The target is a transcription factor zinc-finger domain-containing protein from Gammaproteobacteria.

Target sequence: MKCTACQQGNLVPSFLDALFRSHTCNNCGGNWILIEDYISWKERHPEHVFDDTGVESVEAEDTVGALICPVTGGIMSKFRIAKDNAHRIDYSARVGGVWLNKGEWEMLIAEGLAGNLNSILTDSWQKRIRQEKTSDTFEQLYRSKFGDADYQKACDVREWLHNHSQKADLRAFLMAENPYSAVE

Starting binder sequence: NVDWRARFDALVGAHPEFSGDPDFQELQRAFARAVARGSQRAQNRVYSFMEGWLEDPEWRQAAVERARRL

This is the structural model for those sequences.
């Protein structure tokens, strides 16, 4: 198989992290992994902890452009690894294959995500990232609009009110311009 | 602390059809070196290379080459 990233090397049989079966580009060092091989290895080694004791920072390139699945020739989907890290990895759903540029596996270890590789590739993981990003955006808008102190006060009132057995009546009282008069 | 020796011996014993295979024997020697060094990490890696060697012939050369370098 020809390397999808550098277009110069070949993907040859190897072991990622010297643990589970992969193909590695003999030119750029990128890795092609079948998720079934990763899962199968993890199931046989449930005690394994991916080591993040390295003291060196590992730089990994995030490929912005589309990558082609080396098996099917189709365009691979990009999956964001976490909310606080915009880095994306490439996935071919038809074959269950993941492309990792050189250094991206080490980045996953450093982020505490190497044990979650198969989870990252799920709709529920990606939906959770999108929901957290949206929530952060709204929080920043409210903080900007109200100021941090008033935002926090509003949050405290919301928490108290939502947990109150009389929350509907308390909402009506708080929002009414004159709660002490009958209005039709 | 994983007992890699017990696991590796069990894995070897499950495959008597390979007892005479030079690669299979080389992987066993690599495991013995990992034990002699007292390295849990090396034992884990050689165990994984043996698994790869057993699972698919495409990985057999890579497993042996990786075990030599370990």
């Amino acid at each position: 198989m020809k390397c999808t990233a550098c277009q110069q090397g070949n993907l040859v049989p190897s072991f990622l992290d010297a643990l589970f079966r992969s193909h590695t580009c003999n030119n750029c060092g990128g890795n092609w992994i079948l998720i079934e091989d990763y899962i199968s290895w993890k199931e046989r080694h449930p005690e394994h902890v991916f080591d993040d004791t390295g003291v060196e920072s590992v730089e990994a390139e995030d490929t912005v452009g589309a990558l082609i699945c080396p098996v099917t020739g189709g365009i691979m989907s990009k999956f964001r690894i976490a909310k606080d890290n915009a880095h994306r990895i490439d996935y071919s759903a038809r074959v269950g294959g993941v492309w990792l540029n050189k250094g991206e596996w080490e980045m996953l270890i450093a982020e505490g995500l190497a044990g979650n590789l198969n989870s990252i590739l799920t709709d529920s993981w990606q939906k959770r990232i999108r929901q957290e990003k949206t929530s952060d955006t709204f929080e920043q808008l409210y903080r900007s609009k109200f100021g941090d102190a008033d935002y926090q006060k509003a949050c405290d009132v919301r928490e108290w009110l939502h947990n109150h057995s009389q929350k509907a009546d308390l909402r009506a009282f708080l929002m009414a311009e004159n709660p002490y008069s009958a209005v039709e | 602390n994983v007992d890699w020796r017990a696991r590796f011996d069990a894995l070897v014993g499950a495959h008597p059809e390979f007892s005479g295979d030079p690669d299979f024997q080389e992987l066993q020697r690599a495991f013995a070196r990992a034990v002699a060094r007292g390295s849990q990490r090396a034992q884990n890696r050689v165990y994984s290379f043996m698994e790869g060697w057993l699972e698919d012939p495409e990985w057999r050369q890579a497993a042996v080459e990786r075990a030599r370098r370990l």

All structures here are predicted, and every judgment of binding is computed from them rather than measured.

## Trial 1: R45M/A62Q

The R45M/A62Q variant is predicted to be a far worse binder than the template, meaning the best design so far, here the starting sequence. Binder R45, in helix 3, forms a salt bridge with target D17, hydrogen-bonds to its backbone and rests against A18 and L19. Binder A62, in helix 4, only grazes target P13, S14 and F15. Methionine gives up the charge and glutamine adds bulk, but the variant cannot be placed reliably on the target, and neither substitution can be singled out.

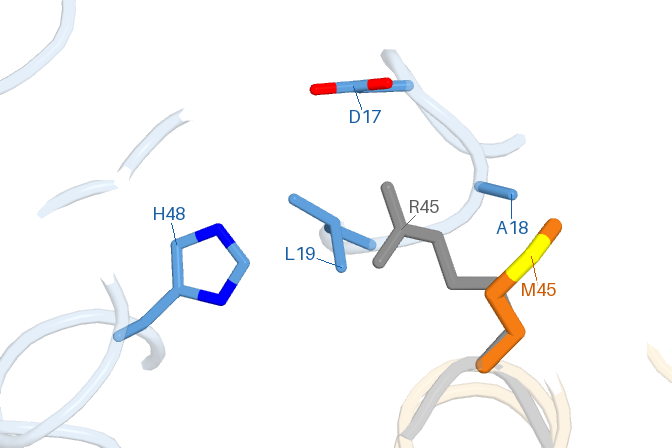
R45M, laid onto the template's pose near target D17, A18, L19 and H48, with the old side chain gray, the new one orange and target residues blue. These views use one predicted model apiece and draw its polar contacts as dashes; the text counts only contacts that most of the models share.

## Trial 2: E51M/W59R

Relative to the template, E51M/W59R greatly weakens the predicted association. Binder E51, in helix 3, pairs with target R44 and hydrogen-bonds to H45. Binder W59, in helix 4, lies across the target strand residues P13 to F15 and R21 to H23, with hydrogen bonds to the backbone of S14 and S22. No dependable complex emerges for the variant. Methionine cannot form a salt bridge, and arginine would replace a broad ring with a positive charge beside target R21, so either could be responsible.

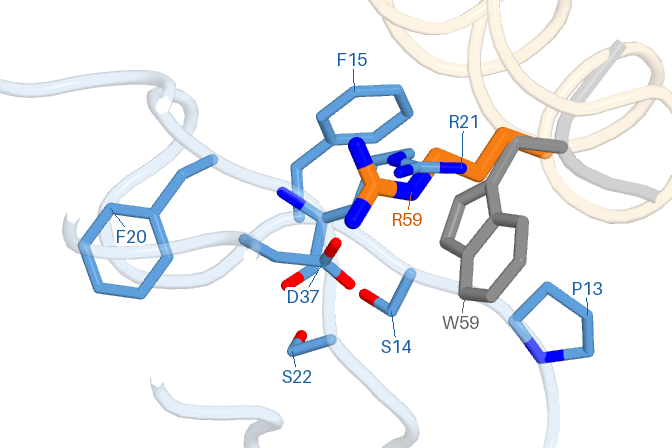
W59R, laid onto the template's pose among target P13, S14, F15, F20, R21, S22 and D37.

## Trial 3: N44Y/S48H

With N44Y/S48H, the binder is expected to hold the target much less firmly. In helix 3, binder N44 hydrogen-bonds to target H48, while binder S48 hydrogen-bonds to target W41 and the L19 backbone. The new tyrosine leans on target L19 and the histidine on L19, W41 and H45, but those hydrogen bonds are gone. Binder R7 also loses its bond to the target R44 backbone, and binder R45 its links to D17. The rings appear to add surface contact at the cost of a well-fitted polar network.

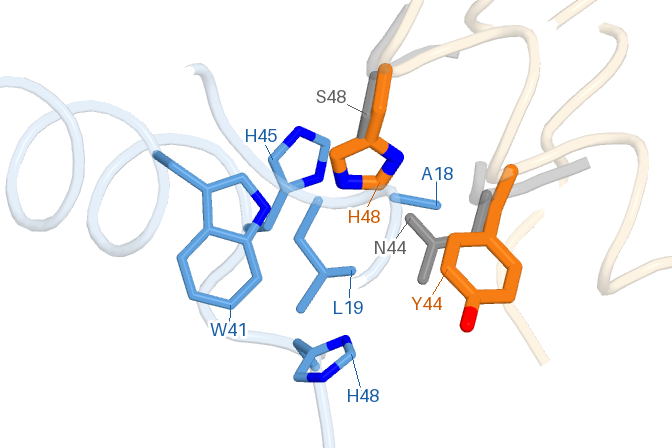
S48H and N44Y beside target A18, L19, W41, H45 and H48.

## Trial 4: E51D/E58N

The modelled verdict on E51D/E58N is a severely impaired binder. Aspartate at binder position 51 keeps the salt bridge with target R44 but loses the hydrogen bond to H45. In helix 4, binder E58 sits against target P13 and hydrogen-bonds to H23, whereas asparagine merely brushes P13. Binder E55 gains contact with target R21, but binder S48 loses its bond to W41. Both new side chains are a carbon shorter, which suggests that reach matters, although their effects cannot be separated.

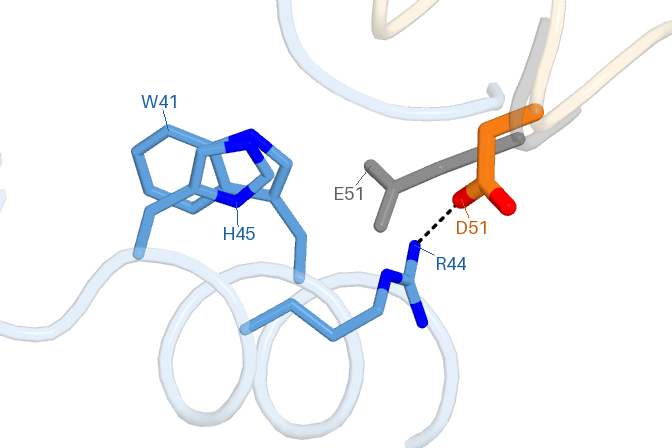
E51D beside target W41, R44 and H45.

## Trial 5: R45F

Following R45F, the binder is predicted to bind far more weakly. Phenylalanine keeps the contact with target A18 but gives up arginine's contact with L19 and its polar links to D17. The hydrogen bonds from binder N44 to target H48 and from binder S48 to target W41 also disappear. The damage thus spreads along helix 3, perhaps because a rigid, nonpolar ring fits poorly where a flexible, charged side chain lay.

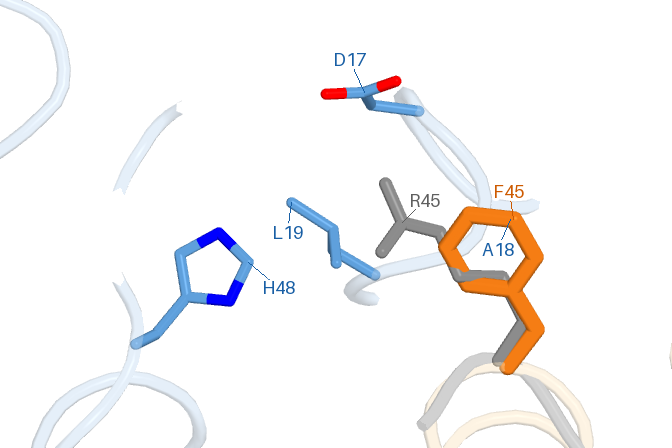
R45F beside target D17, A18, L19 and H48.

## Trial 6: R7H/E51L

The computed outcome of R7H/E51L for engagement of the target is a large loss. Binder R7 reaches from helix 1 to form a salt bridge with target E47 and a hydrogen bond to the R44 backbone. Histidine is shorter and mostly neutral, and leucine cannot reproduce the polar bonds of binder E51 to target R44 and H45. Weakening both grips on this region may explain the result, but the variant's placement is too uncertain to tell.

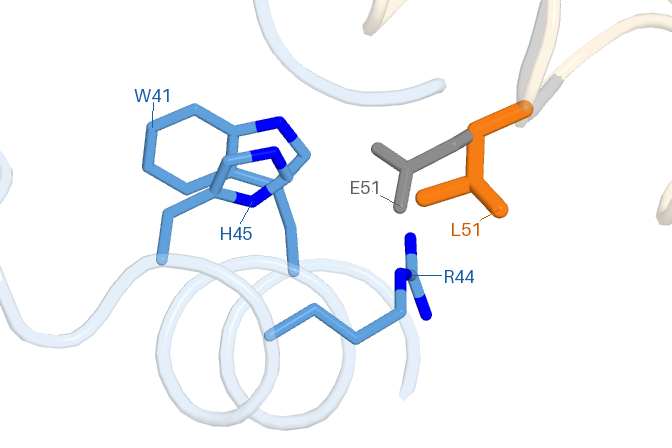
E51L, laid onto the template's pose beside target W41, R44 and H45.

## Trial 7: S48R/A62R

Toward this target, S48R/A62R is predicted to be a much poorer binder than the template. Both substitutions put a long, charged side chain in place of a small one: binder S48 nestles by target L19 and W41, and binder A62 faces P13 to F15. Crowding at either site is plausible, though no trustworthy pose is available to confirm it.

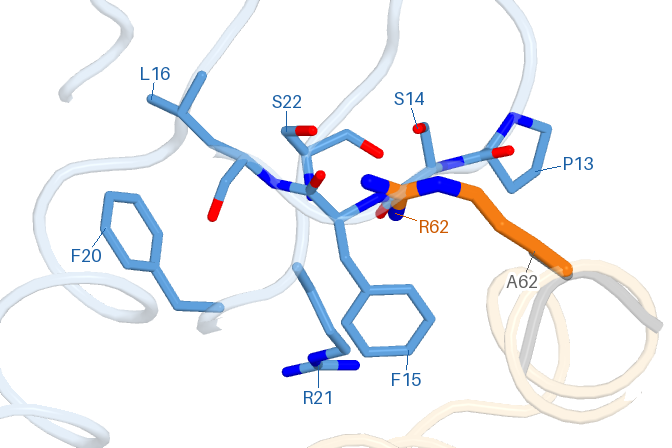
A62R, laid onto the template's pose near target P13 to L16 and F20 to S22.

## Trial 8: E51A

Relative to the template, E51A weakens the modelled association. Alanine makes only glancing contact with target R44, so the salt bridge and the hydrogen bond to H45 are lost, along with the bond from binder S48 to target W41. This single substitution shows that the glutamate contributes in its own right. Together with the earlier methionine, aspartate and leucine variants, it suggests that the site calls for both negative charge and sufficient length.

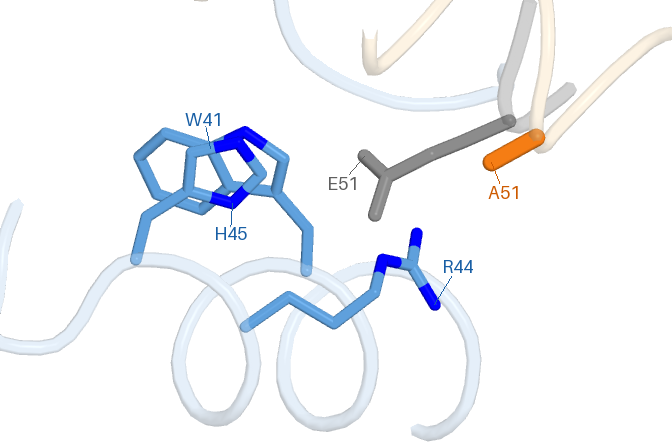
E51A beside target W41, R44 and H45.

## Trial 9: N44Q

With N44Q, the binder is predicted to hold the target more firmly. Glutamine preserves the hydrogen bond to target H48 and adds contact with L19. The tyrosine tried earlier also reached L19 but surrendered that bond. The extra methylene probably gives a closer fit while keeping the amide available to the histidine. The N44Q variant becomes the template.

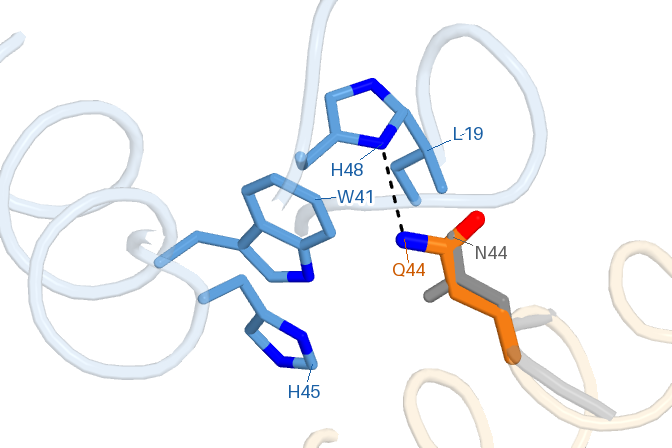
N44Q among target L19, W41, H45 and H48.

## Trial 10: Y47F/S48E

For Y47F/S48E, the computed verdict is a badly impaired binder. Binder Y47, in helix 3, rests against target H45, and phenylalanine removes only its hydroxyl. Glutamate in place of binder S48 is the larger chemical change, bringing charge toward hydrophobic target L19 and W41. That makes it the likelier cause, but the pair is tested together and yields no reliable binding geometry.

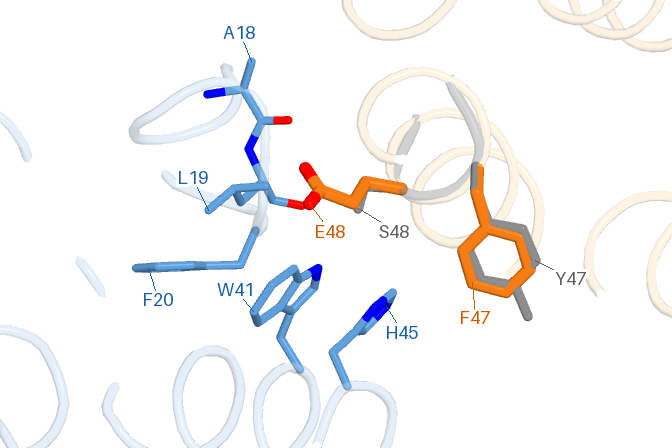
S48E and Y47F, laid onto the template's pose near target A18, L19, F20, W41 and H45.

## Trial 11: S48N/R66Q

Following S48N/R66Q, the binder is expected to bind more strongly. Asparagine at binder position 48 keeps the hydrogen bond to target W41, switches its backbone partner from L19 to A18, and lies against both L19 and W41. A compact, neutral amide seems to fill this space while satisfying its polar groups.

In helix 4, binder R66 touches target A18 and hydrogen-bonds to the F15 backbone, whereas glutamine bonds to S14 instead. Binder Q44 loses its contact with target L19, so that contact is apparently dispensable here. The gain belongs to the pair of substitutions, and both join N44Q in the template.

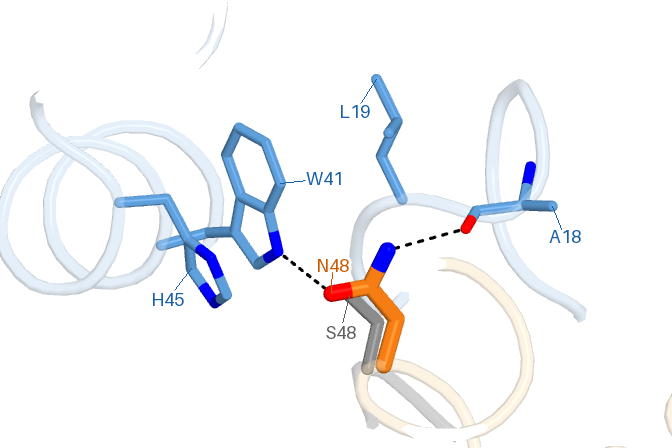
S48N among target A18, L19, W41 and H45.

## Trial 12: A63L

The predicted outcome of A63L for target engagement is a heavy loss. Binder A63, in helix 4, sits directly against the ring of target F15, and with leucine there the complex can no longer be modelled with confidence. A larger hydrophobic side chain helps only where there is room for it, and the methyl group probably fills this space already.

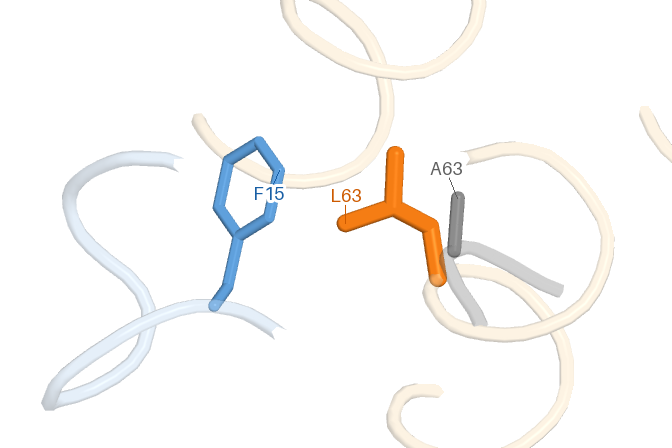
A63L beside target F15.

## Trial 13: D56K

The D56K variant is computed to be about as good a binder as the template. Binder D56, in the loop between helices 3 and 4, forms a salt bridge with target R21. Lysine merely lies alongside that arginine, and binder E58 loses its contacts with target P13 and H23. The contacts do not explain why these losses cost so little, though a loop may give lysine freedom to turn its charge away. The template keeps D56.

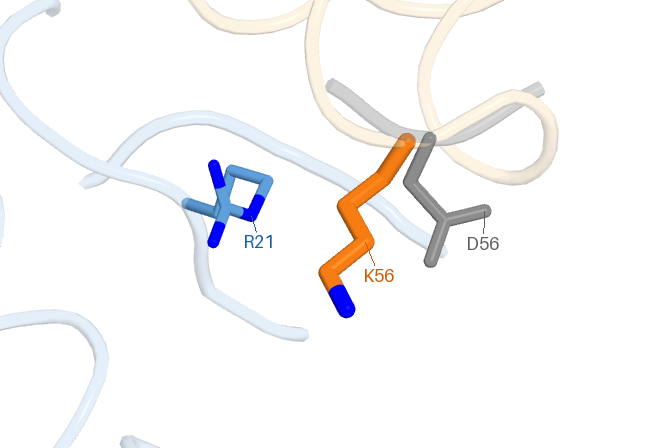
D56K beside target R21.

## Trial 14: R45E

Relative to the template, R45E leaves the predicted association essentially unaltered. In this template, binder R45 no longer engages target D17 and touches only A18, a contact that glutamate preserves. Binder R41 meanwhile gains a salt bridge and a backbone hydrogen bond with target D17. Positive charge at position 45 is therefore unnecessary in this setting. The earlier loss with phenylalanine may reflect its shape or the different template. R45 is retained.

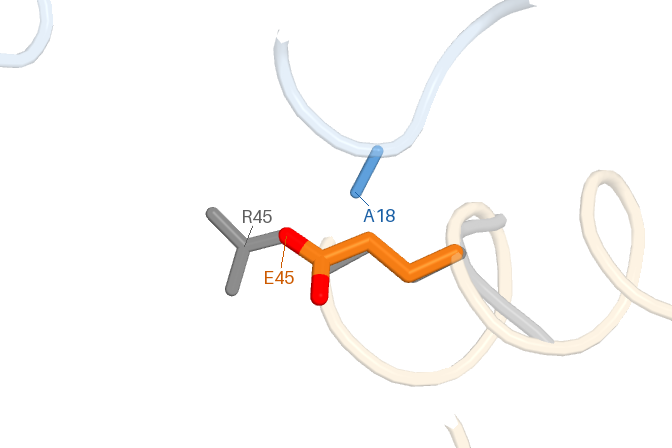
R45E beside target A18.

## Trial 15: N48G

With N48G, the binder is modelled as holding the target less firmly. Glycine abandons the hydrogen bonds to target W41 and the A18 backbone, along with the close fit against L19 and W41, and just skims F15. It may also loosen helix 3. Binder W59 loses contact with target S22, and binder A62 with P13. Binder R41 and R45 regain salt bridges with target D17, but these do not compensate. The template keeps N48, whose side chain evidently contributes.

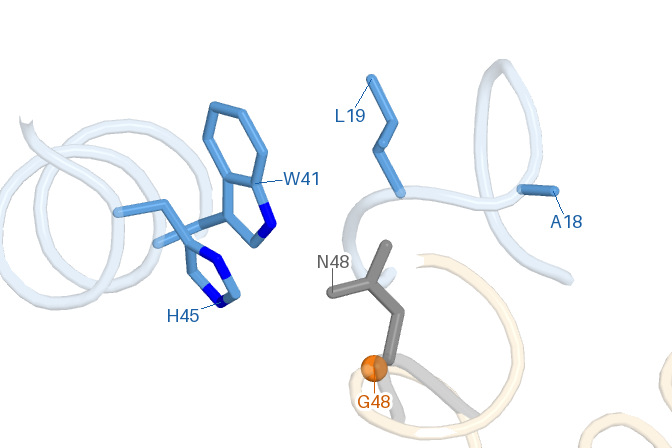
N48G near target A18, L19, W41 and H45.

## The resulting design

The best design overall carries N44Q/S48N/R66Q. Its interface is modelled with confidence, and it is predicted to bind far better than the starting design.

Final binder sequence: NVDWRARFDALVGAHPEFSGDPDFQELQRAFARAVARGSQRAQQRVYNFMEGWLEDPEWRQAAVEQARRL

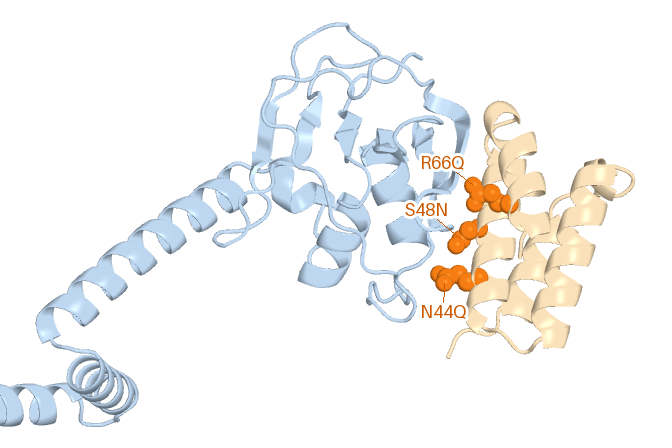
The final complex, with the target pale blue, the binder pale orange and side chains that differ from the start shown as orange spheres.

## What the target asks of a binder

The predictions favor well-sized polar side chains along binder helix 3: glutamine at 44 for target H48, asparagine at 48 for target W41 and the A18 backbone, and glutamate at 51 for target R44 and H45. In helix 4, they favor a small side chain at 63 against target F15. Binder W59 across the target strands, R7 at target E47, and Y47, E58 and A62 are sensible to keep, although each was changed only alongside another position. Likewise, binder Q66 is supported only together with N48.

Charge appears negotiable at binder positions 45 and 56. The predictions disfavor phenylalanine at 45, glycine at 48, alanine at 51 and leucine at 63 and, on the weaker evidence of paired substitutions, rings or charges at 48 and other replacements for E51. Overall, they favor modest changes in size that preserve the hydrogen bonds to target W41, H45 and H48 over added bulk.